# Designing a minibinder for ATP synthase subunit delta

A phenylalanine, neighbored by a tyrosine and several aliphatic side chains, marks a helical surface of ATP synthase subunit delta from Mycoplasmopsis pulmonis. This protein is the target for a 65-residue minibinder.

Target sequence: MIDNHYVQSSAKALSQIAFEEKKEKLFLNQLFIIKNIFSYNPEVVEYLASGSIKLENKKKFIEEIFDLIEPLILNFLLMAVEDNKIKYLDNIFLKAILTINKKLNIENGIIYTTLKLSDKKLLEIEKKLSVFLKKEVKLLNLIDKELISGYEIQVGDFKQRNNVASWIDQMALSIKKGD

Starting binder: MSKKEKERKEFSEEMKKIRKELNKEVKEELEKNGKLSPETIEKLNEYVKTFLEKYPKLYGDDEDE

In silico complex, binder last:
């Protein structure tokens, strides 16, 4: 279910809660943390989605690793495990993050690379690009192995490739060296 | 106490120590900066990996599915 109604409704609900509670920045950070953990530890998703694991063990697992997280987000995770919807969380959180960023006037962007960037490198690029564009920028790293060079960045109306002006070219060269 | 119960107790105490230190760092960074540093995110990922490696084996992980 690529355009899953559950994913879109859940992302809308999370973003609305963030706005109503006036915790937009907190939600952005915590949704990113949880998304990062699932991305770096795909076995967590497999464990939580397993039909052979007792629900109470899954809930305890979540409470142990996510007890630092805003209670409303934690409660959403627990419900997703109960409903066997944990495999949709990456897409739900992605859409929620993008929705909250848009409400906060944060520029969402995409950086295409041939190899996945580390979280540290992506944060460096976001900071440099934010200074360059004079806007707060958040990037999603997507892999495109058919790139002619090692990168392409798209943020709002800004679009840069291998023939980018001085500052961006220097940043792109740093990406190639830092992969 | 059984061997398994002793192992669960030792694991729980070890993870609690790590989690307490990590929770302090996370709380301080969120309060000061509104976000976590990449280094703290790495520590969270390491904690989760360690927990995932040990927790299912100690608490009834299903071996045949």
């Amino acid at each position: 279910m690529i355009d899953n109604h559950y994913v879109q409704s859940s992302a809308k609900a999370l973003s609305q809660i963030a706005f109503e509670e006036k915790k937009e920045k907190l939600f952005l950070n915590q949704l990113f943390i949880i998304k990062n953990i699932f991305s770096y530890n795909p076995e967590v998703v497999e464990y939580l989605a397993s039909g052979s694991i007792k629900l109470e063990n899954k809930k305890k697992f979540i409470e142990e690793i996510f007890d630092l997280i805003e209670p409303l987000i934690l409660n959403f995770l627990l419900m997703a495990v109960e409903d066997n919807k944990i495999k949709y969380l990456d897409n739900i959180f992605l859409k929620a993050i993008l929705t909250i960023n848009k409400k906060l006037n944060i520029e969402n962007g995409i950086i295409y690379t041939t190899l996945k960037l580390s979280d540290k490198k992506l944060l460096e690029i976001e900071k440099k690009l934010s200074v360059f564009l004079k806007k707060e920028v958040k990037l999603l790293n997507l892999i495109d192995k058919e790139l002619i060079s090692g990168y392409e960045i798209q943020v709002g109306d800004f679009k840069q490739r291998n023939n980018v002006a001085s500052w961006i070219d220097q940043m792109a060269l740093s990406i190639k060296k830092g992969d | 106490m059984s061997k398994k119960e002793k192992e669960r107790k030792e694991f729980s105490e070890e993870m609690k120590k790590i989690r307490k230190e990590l929770n302090k760092e996370v709380k301080e960074e969120l309060e000061k900066n509104g976000k976590l540093s990449p280094e703290t995110i790495e520590k969270l990922n390491e904690y989760v990996k360690t927990f995932l490696e040990k927790y299912p084996k100690l608490y009834g992980d299903d071996e045949d599915e």

All structures and binding outcomes here are computed predictions, not measurements. The starting binder has no reliably modelled position on the target. Each round makes one substitution in the binder and compares the result with the current lead, the best design so far.

## Round 1: S12->H

With S12->H in its first helix, the binder is predicted to bind better. It now settles into a defined position, where H12 hydrogen-bonds to the target's E64. Histidine reaches farther than serine and can donate to a carboxylate, which may help. This variant becomes the current lead.

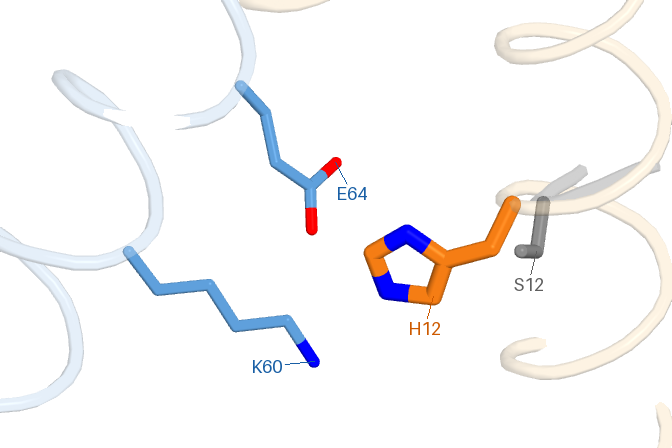
S12->H near target K60 and E64, with the old side chain gray, the new one orange and target residues blue. These views use one predicted model apiece and draw its polar contacts as dashes; the text counts only contacts that most of the models share.

## Round 2: R19->Y

R19->Y, also in the first helix, is predicted to bind worse. Arginine lies against the target's D67, forms a salt bridge with it and hydrogen-bonds to the backbone of E64. The tyrosine variant cannot be placed reliably, plausibly because this acidic patch suits a long, positive side chain. R19 stays.

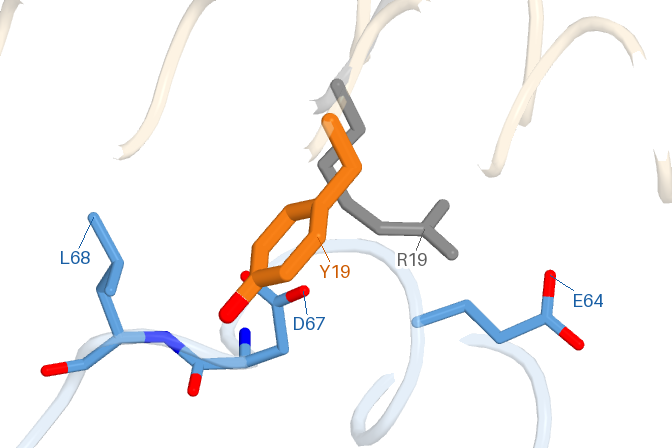
R19->Y overlaid on the earlier design's pose, with target E64, D67 and L68.

## Round 3: Y59->F

Predicted binding is worse after Y59->F in the second helix. The tyrosine hydrogen-bonds to the target's K60, whereas phenylalanine leaves the binder's position uncertain. Only a hydroxyl separates the two, so that group seems useful in the current lead, which keeps Y59.

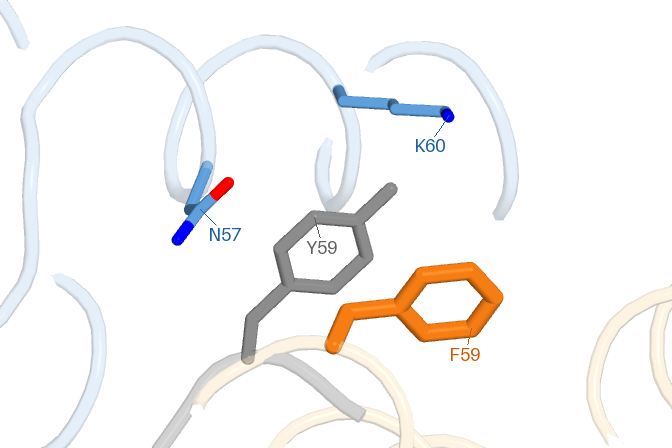
Y59->F beside target N57 and K60.

## Round 4: N45->K

The second-helix substitution N45->K gives a design predicted to bind worse. Asparagine hydrogen-bonds to the target's N36 and N41 while resting against Y40. With lysine, no dependable arrangement emerges. A long, charged chain is probably a poor stand-in for a compact amide that both donates and accepts hydrogen bonds. N45 is retained.

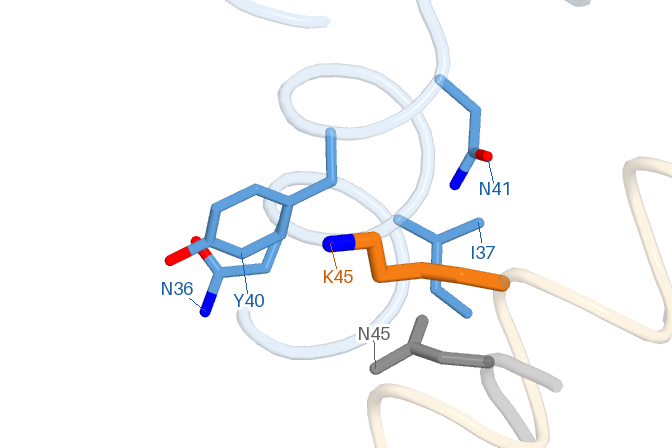
N45->K among target N36, I37, Y40 and N41.

## Round 5: N23->T

N23->T, in the first helix, is predicted to bind worse. N23 reaches a target loop, hydrogen-bonding to D67 and touching L68, but the threonine variant has no well-defined placement. Threonine may be too short to reach D67, and its branching is less favorable in a helix. The current lead is unchanged.

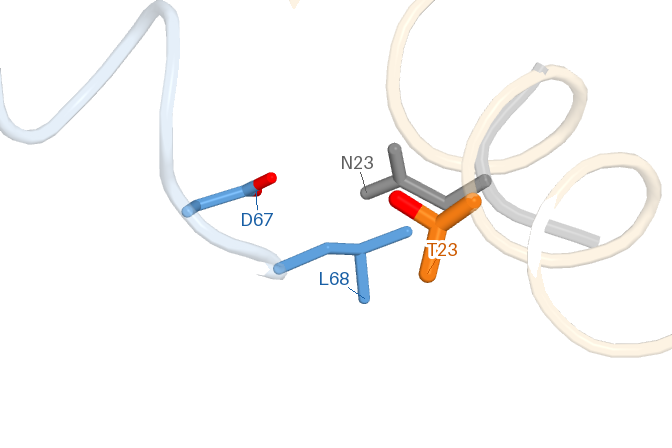
N23->T superimposed on the earlier design's pose, near target D67 and L68.

## Round 6: V48->G

With V48->G in the second helix, the design is predicted to bind far worse. Valine nestles against the target's I37, N41 and I65, and without it the model of the complex becomes unreliable. Glycine likely leaves a hydrophobic gap and loosens the helix as well. V48 remains.

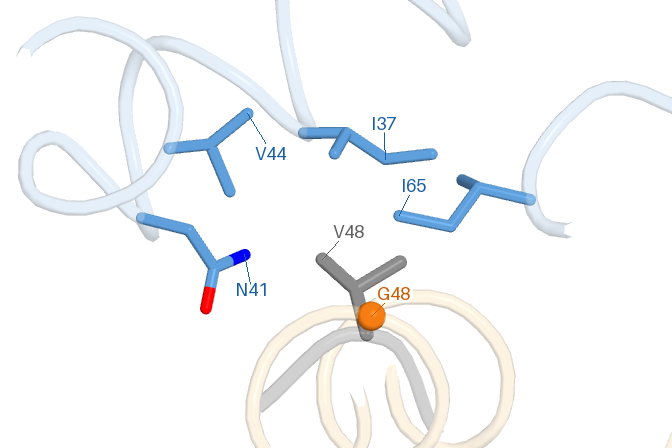
V48->G laid onto the earlier design's pose, with target I37, N41, V44 and I65.

## Round 7: Y55->F

Y55->F, farther along the second helix, is predicted to bind better and is carried forward. Tyrosine contacts the target's Y47, N57 and F61 and hydrogen-bonds to the N57 backbone. Phenylalanine gives up that bond but keeps those neighbors and adds K60. Nearby, binder Y59 trades its hydrogen bond to K60 for a backbone hydrogen bond with N57. The ring seems to matter more than the hydroxyl, whose removal may let it sit more snugly.

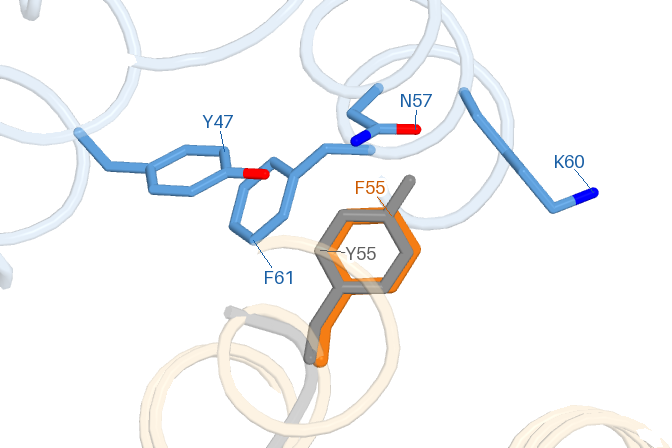
Y55->F with target Y47, N57, K60 and F61.

## Round 8: F51->Y

Adding a hydroxyl in the second helix through F51->Y yields a binder predicted to bind worse. Both rings lie against the target's F61, E64 and I65, and tyrosine adds a hydrogen bond to E64. The contacts alone do not explain the decline, though partly burying a hydroxyl can cost more than its bond returns. F51 is kept.

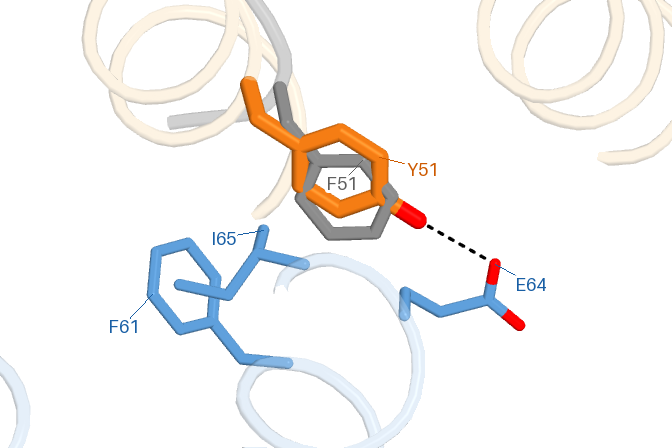
F51->Y next to target F61, E64 and I65.

## Round 9: F55->E

The F55->E variant is predicted to bind far worse. Phenylalanine sits among the target's Y47, N57, K60 and F61, while glutamate leaves the binder without a settled position. Although K60 offers an opposite charge, it apparently cannot make up for losing a ring beside the target's aromatics. The current lead keeps F55.

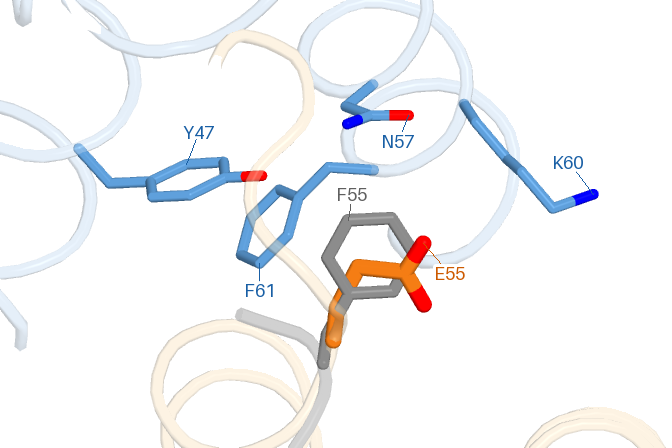
F55->E overlaid on the earlier design's pose, with target Y47, N57, K60 and F61.

## Round 10: L52->N

Predicted binding is far worse with L52->N in the second helix. Leucine touches the target's E43, V44, Y47 and F61, and the asparagine variant cannot be positioned with confidence. The two side chains have similar shapes, which suggests that polarity is the problem on this largely hydrophobic patch. The substitution is dropped.

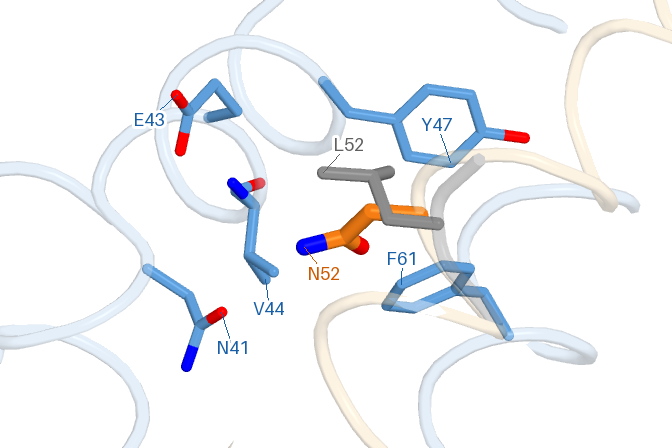
L52->N superimposed on the earlier design's pose, near target E43, V44, Y47 and F61.

## Round 11: N45->Q

N45->Q is predicted to bind far worse. Asparagine's contacts with the target's N36, Y40 and N41 give way to an uncertain complex, even though glutamine keeps the amide. Since lysine and glutamine are both longer than asparagine, side-chain length is a plausible constraint here. N45 stays.

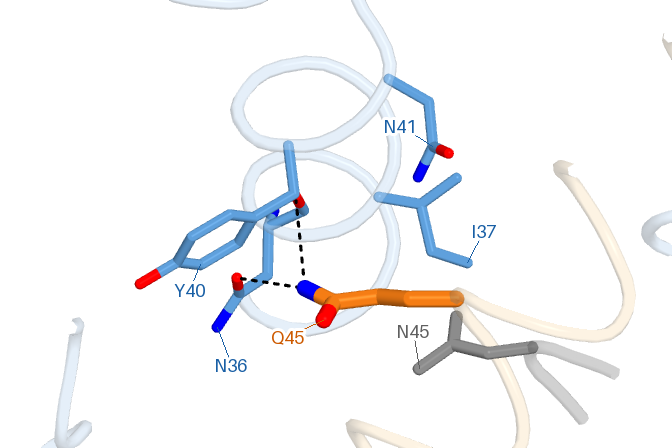
N45->Q with target N36, I37, Y40 and N41.

## Round 12: G60->A

After G60->A, late in the second helix, the binder is predicted to bind better. Neither residue makes steady contact with the target. However, binder D62 now meets the target's K54 and binder E63 meets I53, while Y59 loses its backbone hydrogen bond with N57. Alanine favors helices more than glycine does, so it may steady the end of this one and bring the acidic residues into place. A60 joins the current lead.

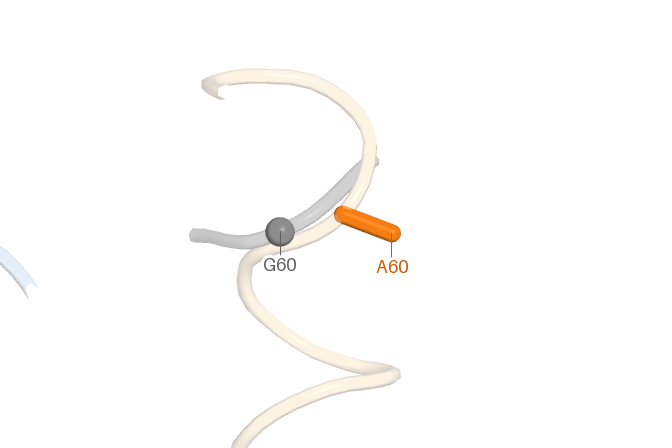
G60->A, with no target residue close enough to be drawn.

## Round 13: F51->Y

With A60 in place, F51->Y is predicted to bind about as well as the current lead. The ring again keeps the target's F61, E64 and I65 and adds a hydrogen bond to E64.

Elsewhere, binder V26 reaches target L68, binder G34 makes a backbone hydrogen bond with target N29, and binder Y47 hydrogen-bonds to the E64 backbone. Binder R19 loses a salt bridge with E64. These shifts may offset one another. The hydroxyl brings no predicted advantage in either background, and F51 remains.

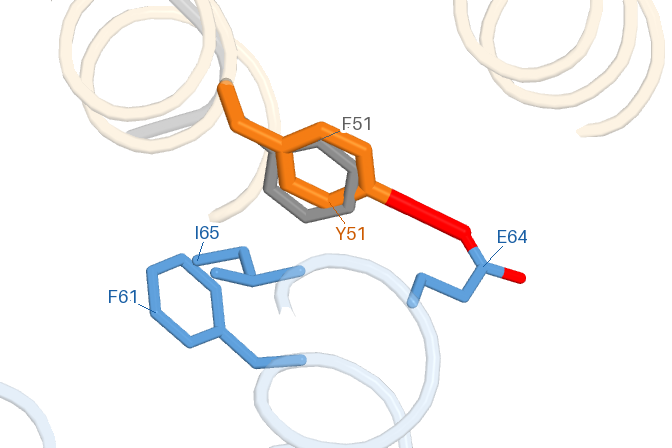
F51->Y beside target F61, E64 and I65.

## Round 14: I41->Q

I41->Q, early in the second helix, gives a design predicted to bind better. Isoleucine only grazes the target's N36, whereas glutamine lies against it and hydrogen-bonds to the backbone of I33. Its longer, polar side chain seems better suited to this edge of the site.

Binder N45 now hydrogen-bonds with target N41 through backbone in place of its earlier bond. Binder V48 loses touch with N41, and H12 loses its hydrogen bond to target E64. Q41 is carried forward.

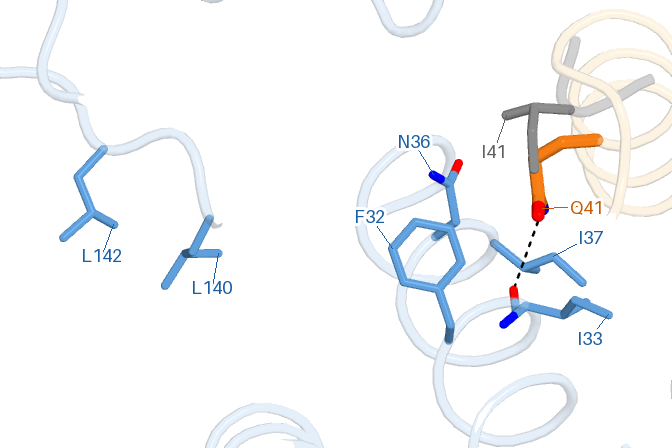
I41->Q near target F32, I33, N36 and I37.

## Round 15: L52->F

With L52->F, the binder is predicted to bind better, and the substitution is kept. Phenylalanine has the same target neighbors as leucine, namely E43, V44, Y47 and F61, while binder Y47 loses contact with target I65. No new partner explains the gain. A larger ring may fill the space beside the target's aromatics more fully, consistent with the poor result for polar asparagine.

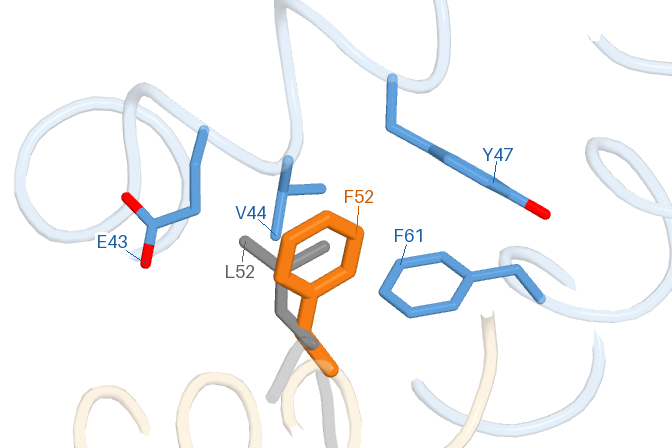
L52->F among target E43, V44, Y47 and F61.

## The resulting design

The best design overall combines S12->H, Y55->F, G60->A, I41->Q and L52->F. It is predicted to bind far better than the starting binder, and its interface is modelled with confidence.

Final binder: MSKKEKERKEFHEEMKKIRKELNKEVKEELEKNGKLSPETQEKLNEYVKTFFEKFPKLYADDEDE

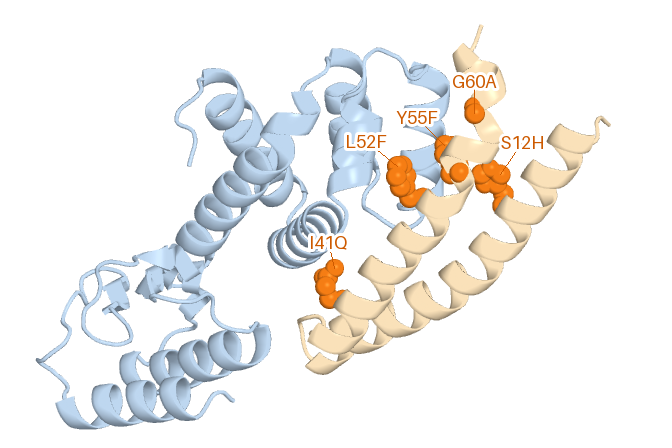
The final complex, with the target pale blue, the binder pale orange and side chains that differ from the start as orange spheres.

## What this target wants from a binder

The predictions favor a hydrophobic helix face at the center. Binder F51, F52 and F55 gather around the target's F61, with F52 and F55 also meeting Y47, while V48 covers I37 and I65. Phenylalanine does better than leucine at 52 and better than tyrosine at 55, and it at least matches tyrosine at 51.

Around this core, the predictions favor polar side chains of the right reach. Binder R19 pairs with the target's E64 and D67, N23 hydrogen-bonds to D67, and H12 rests against K60 and E64. Q41 reaches the target's I33 backbone, the short N45 sits by Y40 and N41, and Y59 lies along N57 and K60. Helix-favoring alanine is preferred to glycine at binder position 60, just ahead of an acidic tail that meets the target's K54.

The changes to avoid, as modelled, are removing the side chain at binder position 48, putting a polar residue at 52 or a negative charge at 55, and lengthening N45. Losing the charge at 19, the amide at 23 or the hydroxyl at 59 is also disfavored in the designs tested. An extra hydrogen bond alone does not ensure better predicted binding.